# Reading a Binding Interface: A Minibinder on a DUF2513 Domain Protein

Target, a DUF2513 domain-containing protein from Agrobacterium (possibly one domain of it): MRRDMDLIRALLLRFEKLHQTIGTILFELDDKDLQFEDYDPLVVAAHIRLMAEGRLIDAKVTGQGATMLNGITWAGHDFLDSVRDDRIWAKTKEGLHEAGGFTLDLAKALAKGLLKKQLENLTGVSIDI

Starting binder, a minibinder of 89 residues: SRFERLKKEIYKLFSKIEIKVEKKESKEDIIKFFKEEFKKIAKKFKLSPFDVDLIIDMFEELVTSQSYKEILKLLDKFRKIVIKILESQ

Computed backbone of the complex, before any changes:
């Protein structure tokens, strides 16, 4: 299964909204809070497992697709903040398609560069990030 | 069936856990009790060591990260997750 970066971003946004306090959230495979239009629940669960392996989230996923979510990691928050803005995300995806590939590091670096340019245009201040 | 007997043992274990959580027994004692009793069930029904380790790890994390009140709210859903793991063997 190829990683879907739109789904990864959507999952991070969803988990941020749901996980407002310290603690564990349990999701069954078919929980309403894990339903995403156009995505099979098993594909969603597989992405959650990949995100946990990639240390974007602190979670365990069972073979049946149930999830124990403990939170978003610092690295997961850092990535999400880089791509949170819809315009930045759209341009990041365009840049990734032109580069012929995707990694989290490349997406984050590109998104940070686009954010820097946007902030410099708005403020007139040179930003070093 | 063999699976129905397993489910019965799991329900009994979780009922005892619920009582211990309601009484606010120490989290260390609750975790130890679950590990010991679940391993007995695992041996009796020859459960996969991978599934056994996963279930124990999830239980330990659930108990240590939550208040007693929140643990009580999560036990039913966790039991359902455990049963689904064991059913797919």
């Amino acid at each position: 299964m190829r990683r879907d970066m739109d789904l990864i971003r959507a999952l991070l946004l969803r988990f941020e909204k749901l996980h407002q306090t310290i603690g564990t959230i349990l999701f069954e495979l078919d929980d309403k809070d894990l339903q995403f239009e156009d995505y099979d629940p098993l594909v969603v669960a597989a992405h959650i497992r990949l995100m946990a392996e990639g240390r974007l989230i602190d979670a365990k996923v069972t073979g049946q697709g149930a999830t124990m979510l403990n939170g978003i990691t610092w690295a997961g928050h850092d990535f999400l903040d880089s791509v949170r803005d819809d315009r930045i995300w759209a341009k990041t995806k365009e840049g990734l398609h032109e580069a012929g590939g995707f990694t989290l590091d490349l997406a984050k670096a590109l998104a940070k560069g686009l954010l820097k340019k946007q902030l410099e245009n708005l403020t007139g201040v040179s930003i070093d990030i | 069936s063999r699976f129905e007997r397993l489910k019965k043992e799991i329900y009994k274990l979780f009922s005892k856990i619920e009582i211990k959580v309601e009484k606010k027994e120490s989290k260390e004692d609750i975790i130890k009790f679950f590990k010991e009793e679940f391993k007995k069930i695992a041996k009796k029904f020859k459960l996969s060591p991978f599934d056994v380790d996963l279930i124990i790890d999830m239980f330990e994390e659930l108990v240590t990260s939550q208040s007693y009140k929140e643990i009580l709210k999560l036990l039913d859903k966790f039991r359902k997750i455990v049963i689904k793991i064991l059913e797919s063997q």

The structures here are computed models, and whether a mutation helps or hurts binding is likewise a computed prediction that no experiment has checked.

The target's site combines strands and loops. Leu26, Ala66 and Met68 offer greasy surface, and Thr62 sits among them. Lys60 brings positive charge, while Asp58, Glu28 and Asp31 bring negative charge. Thr24, Gly63, Gln64 and Asn70 offer polar groups.

The binder meets this site with helices 3 and 4 and the loop between them. On helix 3, Leu54 and Met58 cover Thr62, Met58 and Leu62 reach Met68, and Glu61 pairs with Lys60. In the loop, Gln66 hydrogen-bonds to Thr24. On helix 4, Leu74, Lys77, Phe78 and Ile81 gather around Leu26, Lys84 forms a salt bridge with Glu28, and Ser88 hydrogen-bonds to Gln64.

Each mutant below starts from the current lead, the best design so far. Pause after the mutations are named and predict the result.

## 1. Leucine 62 to lysine, lysine 80 to glutamine

Leu62, on helix 3, lies against the target's Met68. Lys80, on helix 4, only grazes Glu28.

For leucine 62 to lysine with lysine 80 to glutamine, predicted binding to the target is far lower. The current lead stays. The model finds no reliable placement for this mutant, so there are no new contacts to read. One likely factor is the charge that lysine brings to a spot where leucine met a greasy methionine, though the two mutations are not separated.

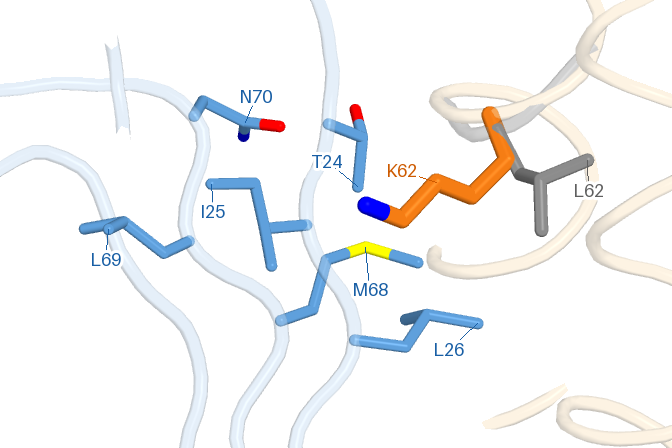
Leucine 62 to lysine, laid onto the earlier design's pose: old side chain gray, new one orange, target residues including Leu26, Met68 and Asn70 blue. Throughout, dashed lines are the polar contacts of just the one model drawn; the text goes by what most predictions agree on, which may be fewer bonds.

## 2. Glutamate 61 to aspartate, glutamate 70 to arginine

Glu61, on helix 3, forms a salt bridge with the target's Lys60, hydrogen-bonds to Asn70 and touches Met68, but it also sits near the like charge of Asp58. Glu70, on helix 4, has no lasting contact with the target.

Following glutamate 61 to aspartate and glutamate 70 to arginine, the complex with the target is predicted to be more stable, by a clear margin. This mutant becomes the current lead. Asp61 keeps both the salt bridge and the hydrogen bond, and loses the contact with Met68. Arg70 now hydrogen-bonds to the backbone of Thr24. Nearby, the binder's Asp57 and Met58 come up against Lys60, while Gln66 lets go of Gly23 and Ile85 of Gln64. The new arginine bond may contribute, but the mutations arrived together and share the credit.

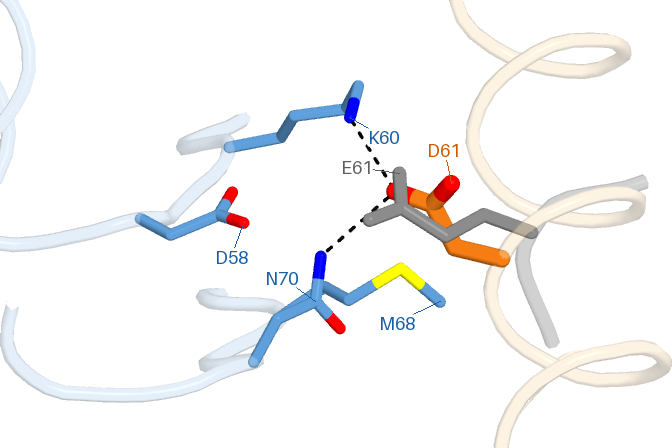
Glutamate 61 to aspartate, with target residues Asp58, Lys60, Met68 and Asn70.

## 3. Isoleucine 71 to threonine

Ile71, on helix 4, makes no lasting contact with the target.

Predicted annotation for isoleucine 71 to threonine: affinity-reducing, by a clear margin. The current lead stays. Thr71 does not contact the target either, so the interface contacts cannot explain the loss. Threonine is more polar than isoleucine, and the change may matter within the binder itself, but that is only a guess.

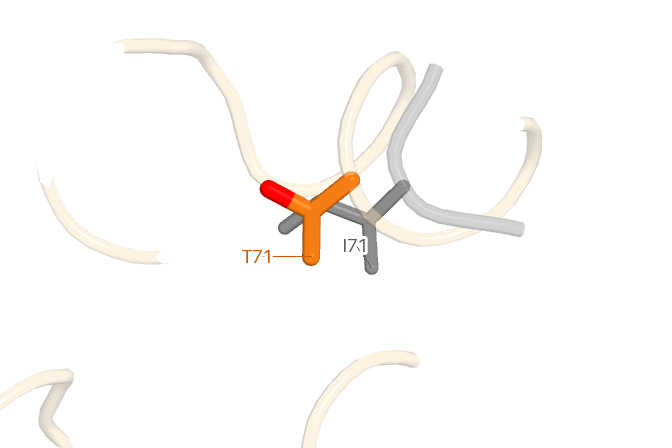
Isoleucine 71 to threonine, with no target residue close enough to be drawn.

## 4. Leucine 62 to aspartate, lysine 77 to leucine

Leu62 still rests on the target's Met68. Lys77, on helix 4, does several jobs: it hydrogen-bonds to the backbone of Leu26, lies along Leu26 and Glu28, and forms a salt bridge with Asp31.

Let's talk about leucine 62 to aspartate with lysine 77 to leucine. The pair is predicted to hurt binding to the target badly, and the current lead stays. The modelled complex does not settle into a trustworthy arrangement. Leucine cannot replace lysine's charge opposite Asp31, and aspartate puts a charge beside Met68. Either change could be to blame, or both.

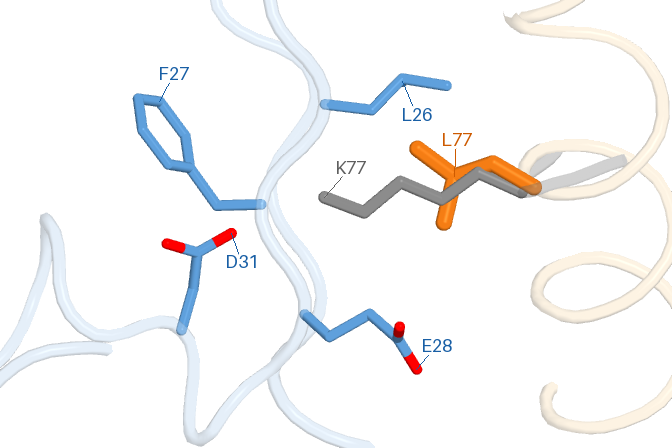
Lysine 77 to leucine, laid onto the earlier design's pose, with target residues Leu26, Phe27, Glu28 and Asp31.

## 5. Methionine 58 to valine, isoleucine 85 to glutamine

Met58, on helix 3, spans the target's Lys60, Thr62 and Met68. Ile85, on helix 4, rests on Thr62.

For methionine 58 to valine with isoleucine 85 to glutamine, predicted binding to the target is far lower. The current lead stays. Again the model cannot place the binder with confidence. Valine is smaller than methionine and probably covers less of the three residues that Met58 touched. The part played by glutamine 85 remains unknown.

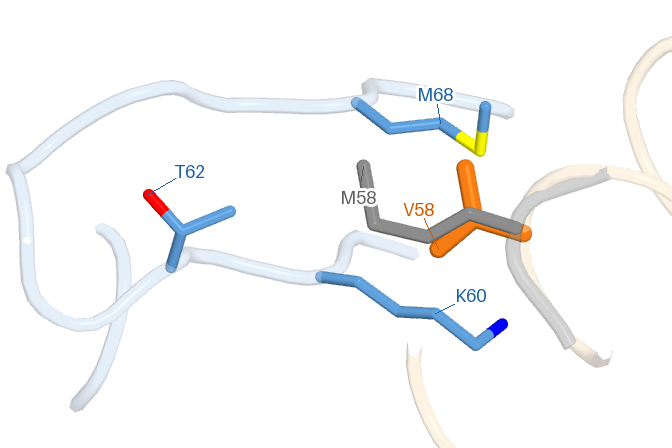
Methionine 58 to valine, laid onto the earlier design's pose, with target residues Lys60, Thr62 and Met68.

## 6. Leucine 54 to phenylalanine, lysine 84 to histidine

Leu54, on helix 3, sits against the target's Lys60 and Thr62. Lys84, on helix 4, forms a salt bridge with Glu28.

Following leucine 54 to phenylalanine and lysine 84 to histidine, the complex with the target is predicted to be far less stable. The current lead stays. No dependable pose emerges, so the contacts of the new residues are unknown. Phenylalanine is bulkier than leucine and may not fit in the same space, but this mutant cannot say which mutation does the damage.

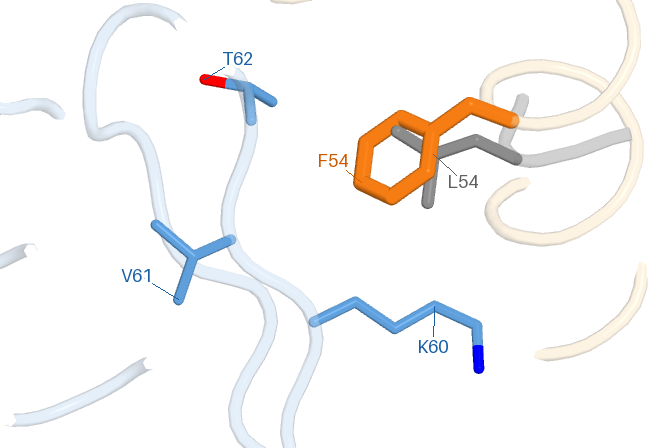
Leucine 54 to phenylalanine, with target residues Lys60, Val61 and Thr62.

## 7. Aspartate 61 to leucine, isoleucine 81 to valine

Asp61, on helix 3, holds the target's Lys60 by a salt bridge and Asn70 by a hydrogen bond. Ile81, on helix 4, nestles against Leu26 and Ala66.

Predicted annotation for aspartate 61 to leucine with isoleucine 81 to valine: strongly affinity-reducing. The current lead stays, and the mutant's pose is too uncertain to interpret. Leucine has no charge to offer Lys60, which probably matters. Valine is only a little smaller than isoleucine, yet its share of the loss is not isolated.

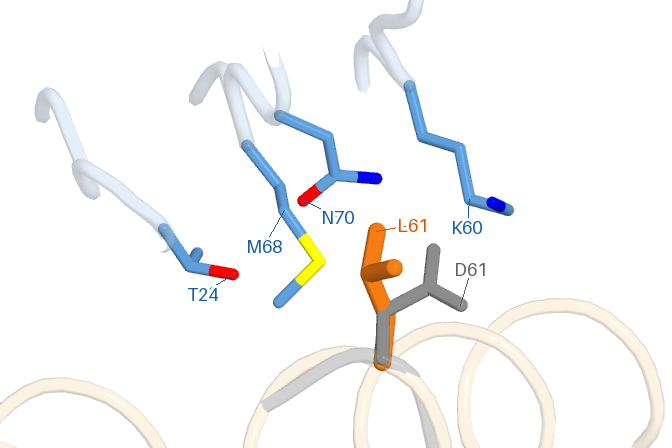
Aspartate 61 to leucine, laid onto the earlier design's pose, with target residues including Lys60, Met68 and Asn70.

## 8. Leucine 62 to phenylalanine, glutamine 66 to phenylalanine

Leu62 covers the target's Met68. Gln66, in the loop between helices 3 and 4, touches Thr24 and hydrogen-bonds to its backbone.

Let's talk about leucine 62 to phenylalanine with glutamine 66 to phenylalanine. Together they are predicted to hurt binding to the target severely, and the current lead stays. The model offers no binding arrangement worth trusting. Phenylalanine's side chain cannot make the hydrogen bond that glutamine made, which is one plausible cause. The added bulk at position 62 is another.

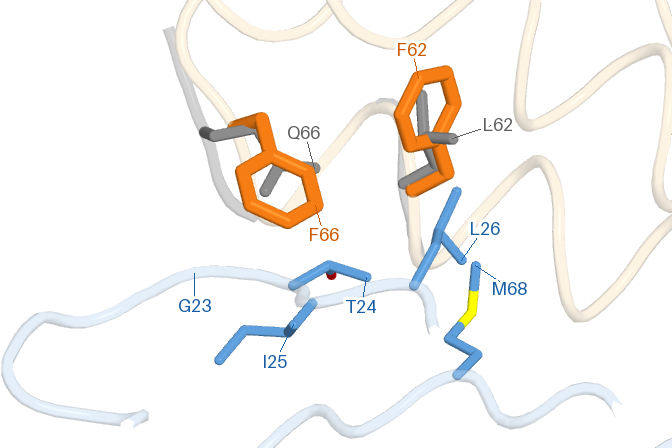
Leucine 62 and glutamine 66, both to phenylalanine, laid onto the earlier design's pose, with target residues including Gly23, Thr24 and Met68.

## 9. Aspartate 57 to glutamate

Asp57, on helix 3, lies against the target's Lys60.

For aspartate 57 to glutamate, predicted binding to the target is steady. The current lead stays. Glu57 keeps only a light touch on Lys60. The negative charge is unchanged and the side chain is just slightly longer, which fits so small an effect.

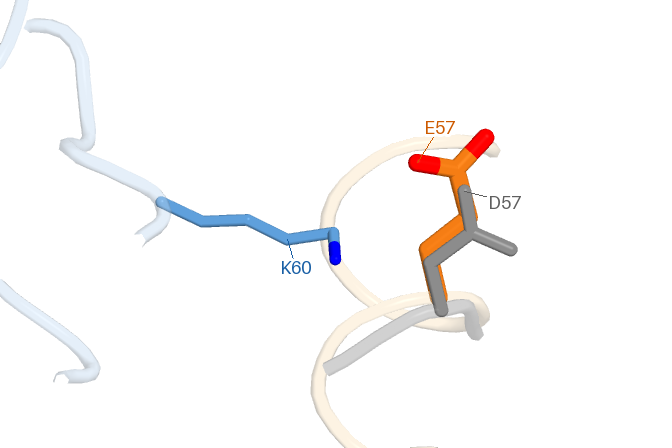
Aspartate 57 to glutamate, with target residue Lys60.

## 10. Leucine 62 to tyrosine

Leu62 is changed on its own here. In the current lead it rests on the target's Met68.

Following leucine 62 to tyrosine, the complex with the target is predicted to be far less stable. The current lead stays. The mutant yields no pose that can be relied on, but with a single mutation the predicted loss belongs to position 62. Tyrosine is larger and more polar than leucine, and either property may be at fault.

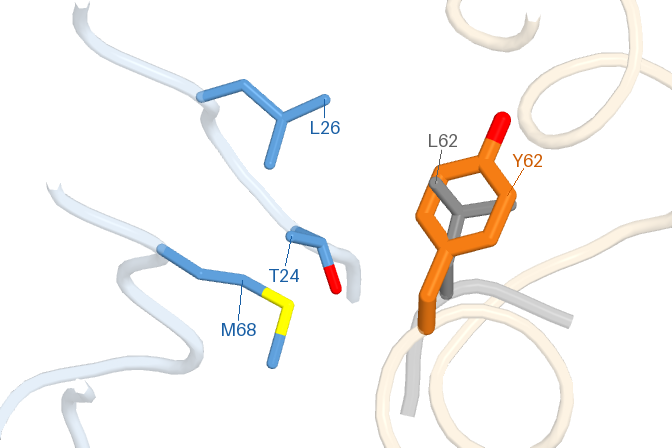
Leucine 62 to tyrosine, with target residues Thr24, Leu26 and Met68.

## 11. Glutamine 66 to asparagine

Gln66, in the loop, touches the target's Thr24 and hydrogen-bonds to its backbone.

Predicted annotation for glutamine 66 to asparagine: affinity-enhancing, by a clear margin. This mutant becomes the current lead. Asn66 keeps the bond to the Thr24 backbone, adds another hydrogen bond to Thr24 and also meets Gly23. Elsewhere, Asp57 loses its contact with Lys60. Asparagine carries the same polar group on a shorter side chain, which seems to suit this spot.

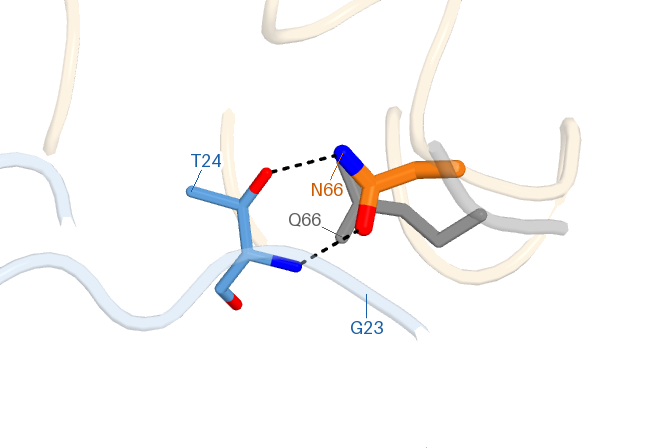
Glutamine 66 to asparagine, with target residues Gly23 and Thr24.

## 12. Methionine 58 to isoleucine, lysine 77 to isoleucine

Met58 covers the target's Lys60, Thr62 and Met68. Lys77 hydrogen-bonds to the backbone of Leu26, lies along Leu26 and Glu28, and pairs with Asp31.

Let's talk about methionine 58 to isoleucine with lysine 77 to isoleucine. The double mutation is predicted to hurt binding to the target greatly, and the current lead stays. Its pose cannot be resolved with confidence. Isoleucine 77 lacks the positive charge that faced Asp31, a likely part of the loss, but the change at Met58 may count as well.

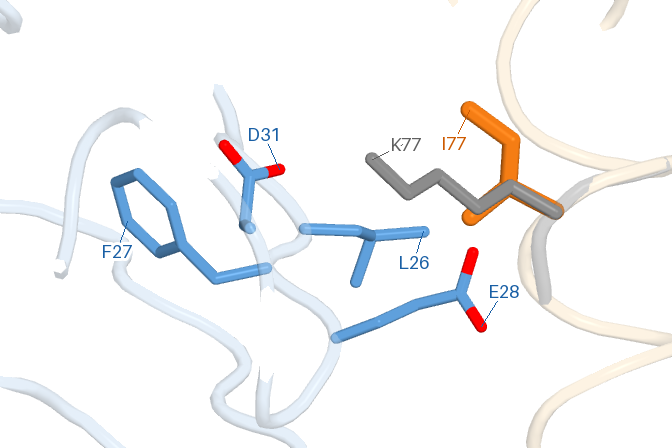
Lysine 77 to isoleucine, laid onto the earlier design's pose, with target residues Leu26, Phe27, Glu28 and Asp31.

## 13. Methionine 58 to isoleucine, lysine 84 to glutamate

Met58 has the same three target neighbors as before. Lys84 is now only lightly in touch with Glu28 and Gln64.

For methionine 58 to isoleucine with lysine 84 to glutamate, predicted binding to the target is far lower. The current lead stays, and once more there is no credible pose to examine. Glutamate 84 would bring negative charge toward the target's own Glu28, a probable source of repulsion. The contribution of isoleucine 58 cannot be separated from it.

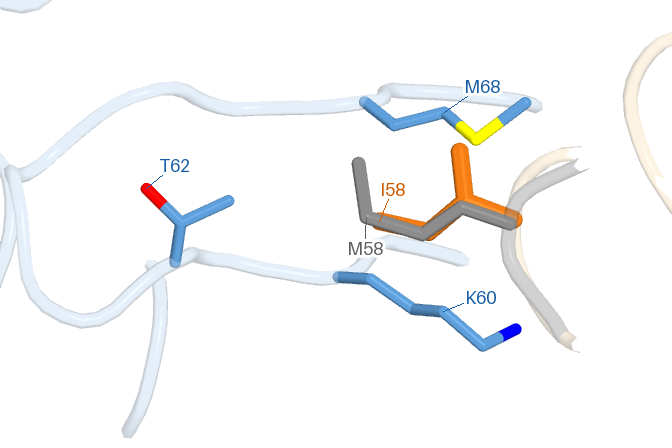
Methionine 58 to isoleucine, laid onto the earlier design's pose, with target residues Lys60, Thr62 and Met68.

## 14. Leucine 62 to isoleucine, isoleucine 85 to alanine

Leu62 rests on the target's Met68, and Ile85 on Thr62.

Following leucine 62 to isoleucine and isoleucine 85 to alanine, the complex with the target is predicted to be about equally stable. The current lead stays. Ile62 touches both Leu26 and Met68, whereas Ala85 merely brushes Gln64. Leu54 and Asp57 also come up against Lys60. Isoleucine matches leucine in size and greasiness, which may be why position 62 tolerates it.

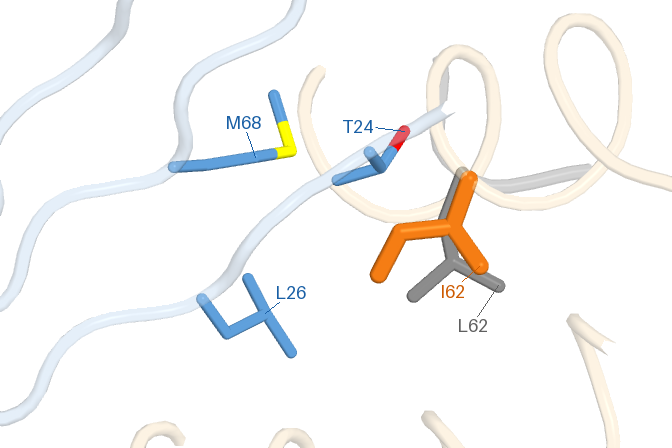
Leucine 62 to isoleucine, with target residues Thr24, Leu26 and Met68.

## 15. Serine 65 to aspartate

Ser65, at the end of helix 3, has only faint contacts with the target's Ile22, Gly23, Thr24 and Asn70.

Predicted annotation for serine 65 to aspartate: affinity-neutral. The current lead stays. Asp65 is just as loosely placed, near Gly23, Thr24 and Asn70. The added charge finds no partner in the model, in keeping with the flat result.

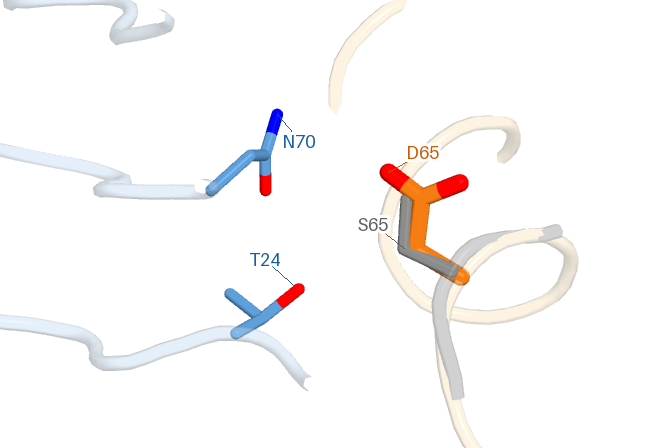
Serine 65 to aspartate, with target residues Thr24 and Asn70.

## 16. Serine 65 to leucine, isoleucine 85 to glutamate

Ser65 is still loosely placed near the target's Thr24 and Asn70. Ile85 rests on Thr62.

Let's talk about serine 65 to leucine with isoleucine 85 to glutamate. The pair is predicted to help binding to the target by a clear margin, and this mutant becomes the current lead. Leu65 now sits firmly against Asn70. Glu85 hydrogen-bonds to Thr62 and to the backbone of Gly63 and Gln64, while touching Thr62 and Gly63. Leu54 also gains Lys60. Glutamate can form hydrogen bonds that isoleucine's side chain cannot, a plausible source of the gain, though leucine 65 may share in it.

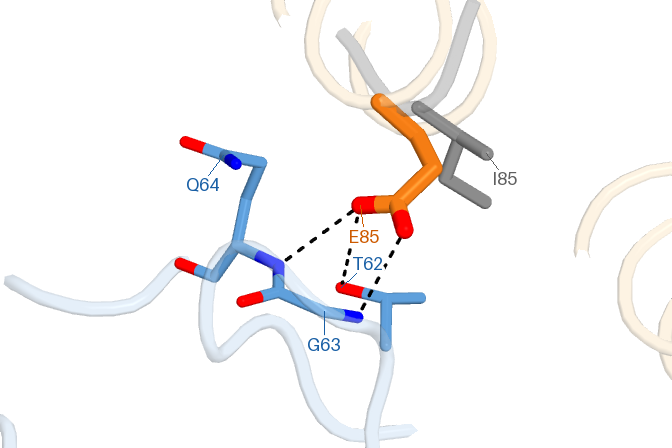
Isoleucine 85 to glutamate, with target residues Thr62, Gly63 and Gln64.

## 17. Leucine 62 to histidine, isoleucine 81 to leucine

Leu62 covers the target's Met68. Ile81 sits against Leu26 and Ala66.

For leucine 62 to histidine with isoleucine 81 to leucine, predicted binding to the target is clearly lower. The current lead stays. His62 has only weak contact with Thr24 and Met68, and Leu81 keeps Ala66 but gives up Leu26. Leu74 also leaves Leu26, and Lys77 loses its salt bridge with Asp31. Leu65 gains Thr24 and Glu85 gains Gln64, evidently without making up the difference. Histidine is more polar than leucine, a poorer match for Met68, but the two mutations share the blame.

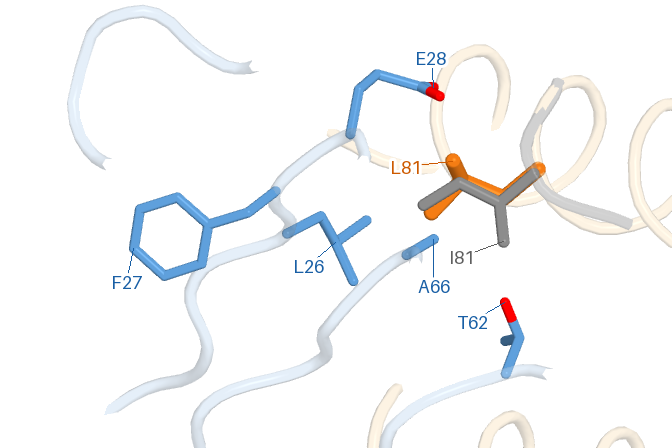
Isoleucine 81 to leucine, with target residues including Leu26, Thr62 and Ala66.

## 18. Isoleucine 10 to valine, lysine 84 to threonine

Ile10, on helix 1, is not in lasting contact with the target. Lys84 forms a salt bridge with Glu28.

Following isoleucine 10 to valine and lysine 84 to threonine, the complex with the target is predicted to be about equally stable. The current lead stays. Val10 remains without a target contact. Thr84 gives up the salt bridge and rests on Gln64 instead, while Lys77 moves against Glu28. That second lysine may partly cover for the lost charge.

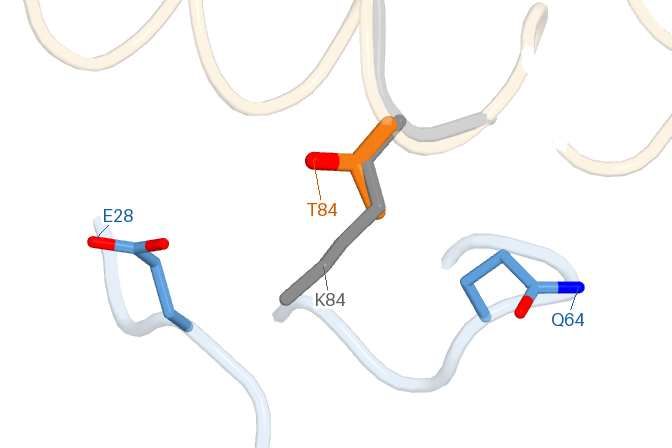
Lysine 84 to threonine, with target residues Glu28 and Gln64.

## The best design

The best design overall is the lead set by mutant 16. It differs from the start by aspartate 61, leucine 65, asparagine 66, arginine 70 and glutamate 85, and its predicted binding is far better than the starting design's.

Final binder: SRFERLKKEIYKLFSKIEIKVEKKESKEDIIKFFKEEFKKIAKKFKLSPFDVDLIIDMFEDLVTLNSYKRILKLLDKFRKIVIKELESQ

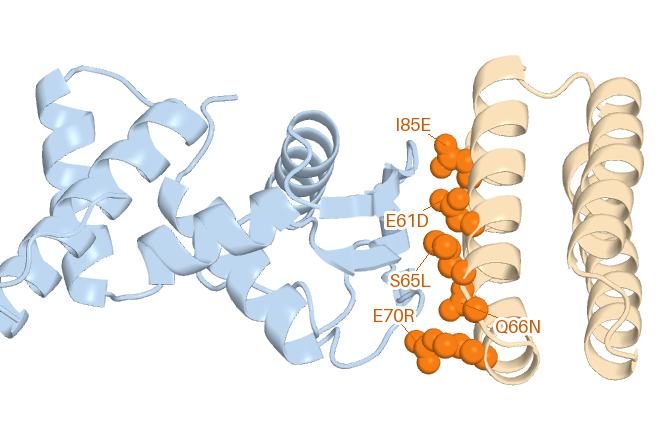
The whole final complex, target pale blue and binder pale orange, with the side chains that differ from the start as orange spheres.

## What this target wants from a binder

The predictions favor a greasy center on helix 3. Position 62, facing Met68, wants a medium-sized greasy side chain: leucine serves, and isoleucine appears tolerated. Tyrosine alone is predicted to be very damaging, and lysine, aspartate, phenylalanine and histidine all appear in losing pairs. Keeping leucine 54 and methionine 58 looks prudent, since every mutant that changed them fared far worse, though always with a second mutation present.

Charge should answer charge. An acid at position 61 suits Lys60, and a lysine at position 77 suits Asp31 while also reaching Leu26. Position 84 looks more forgiving: lysine can pair with Glu28, yet threonine held steady in its pair. Glutamate there is best avoided, because it would face a like charge.

At the edges, the predictions favor side chains that hydrogen-bond. Asparagine 66 has the clearest support, having been tested alone. Arginine 70 and glutamate 85 make promising bonds to the target, but each arrived with a partner, so their separate worth is unproven. Leucine 65 carries the same doubt.

Finally, isoleucine 71 is a reminder to look beyond the interface. It touches nothing on the target, yet changing it to threonine is predicted to weaken binding.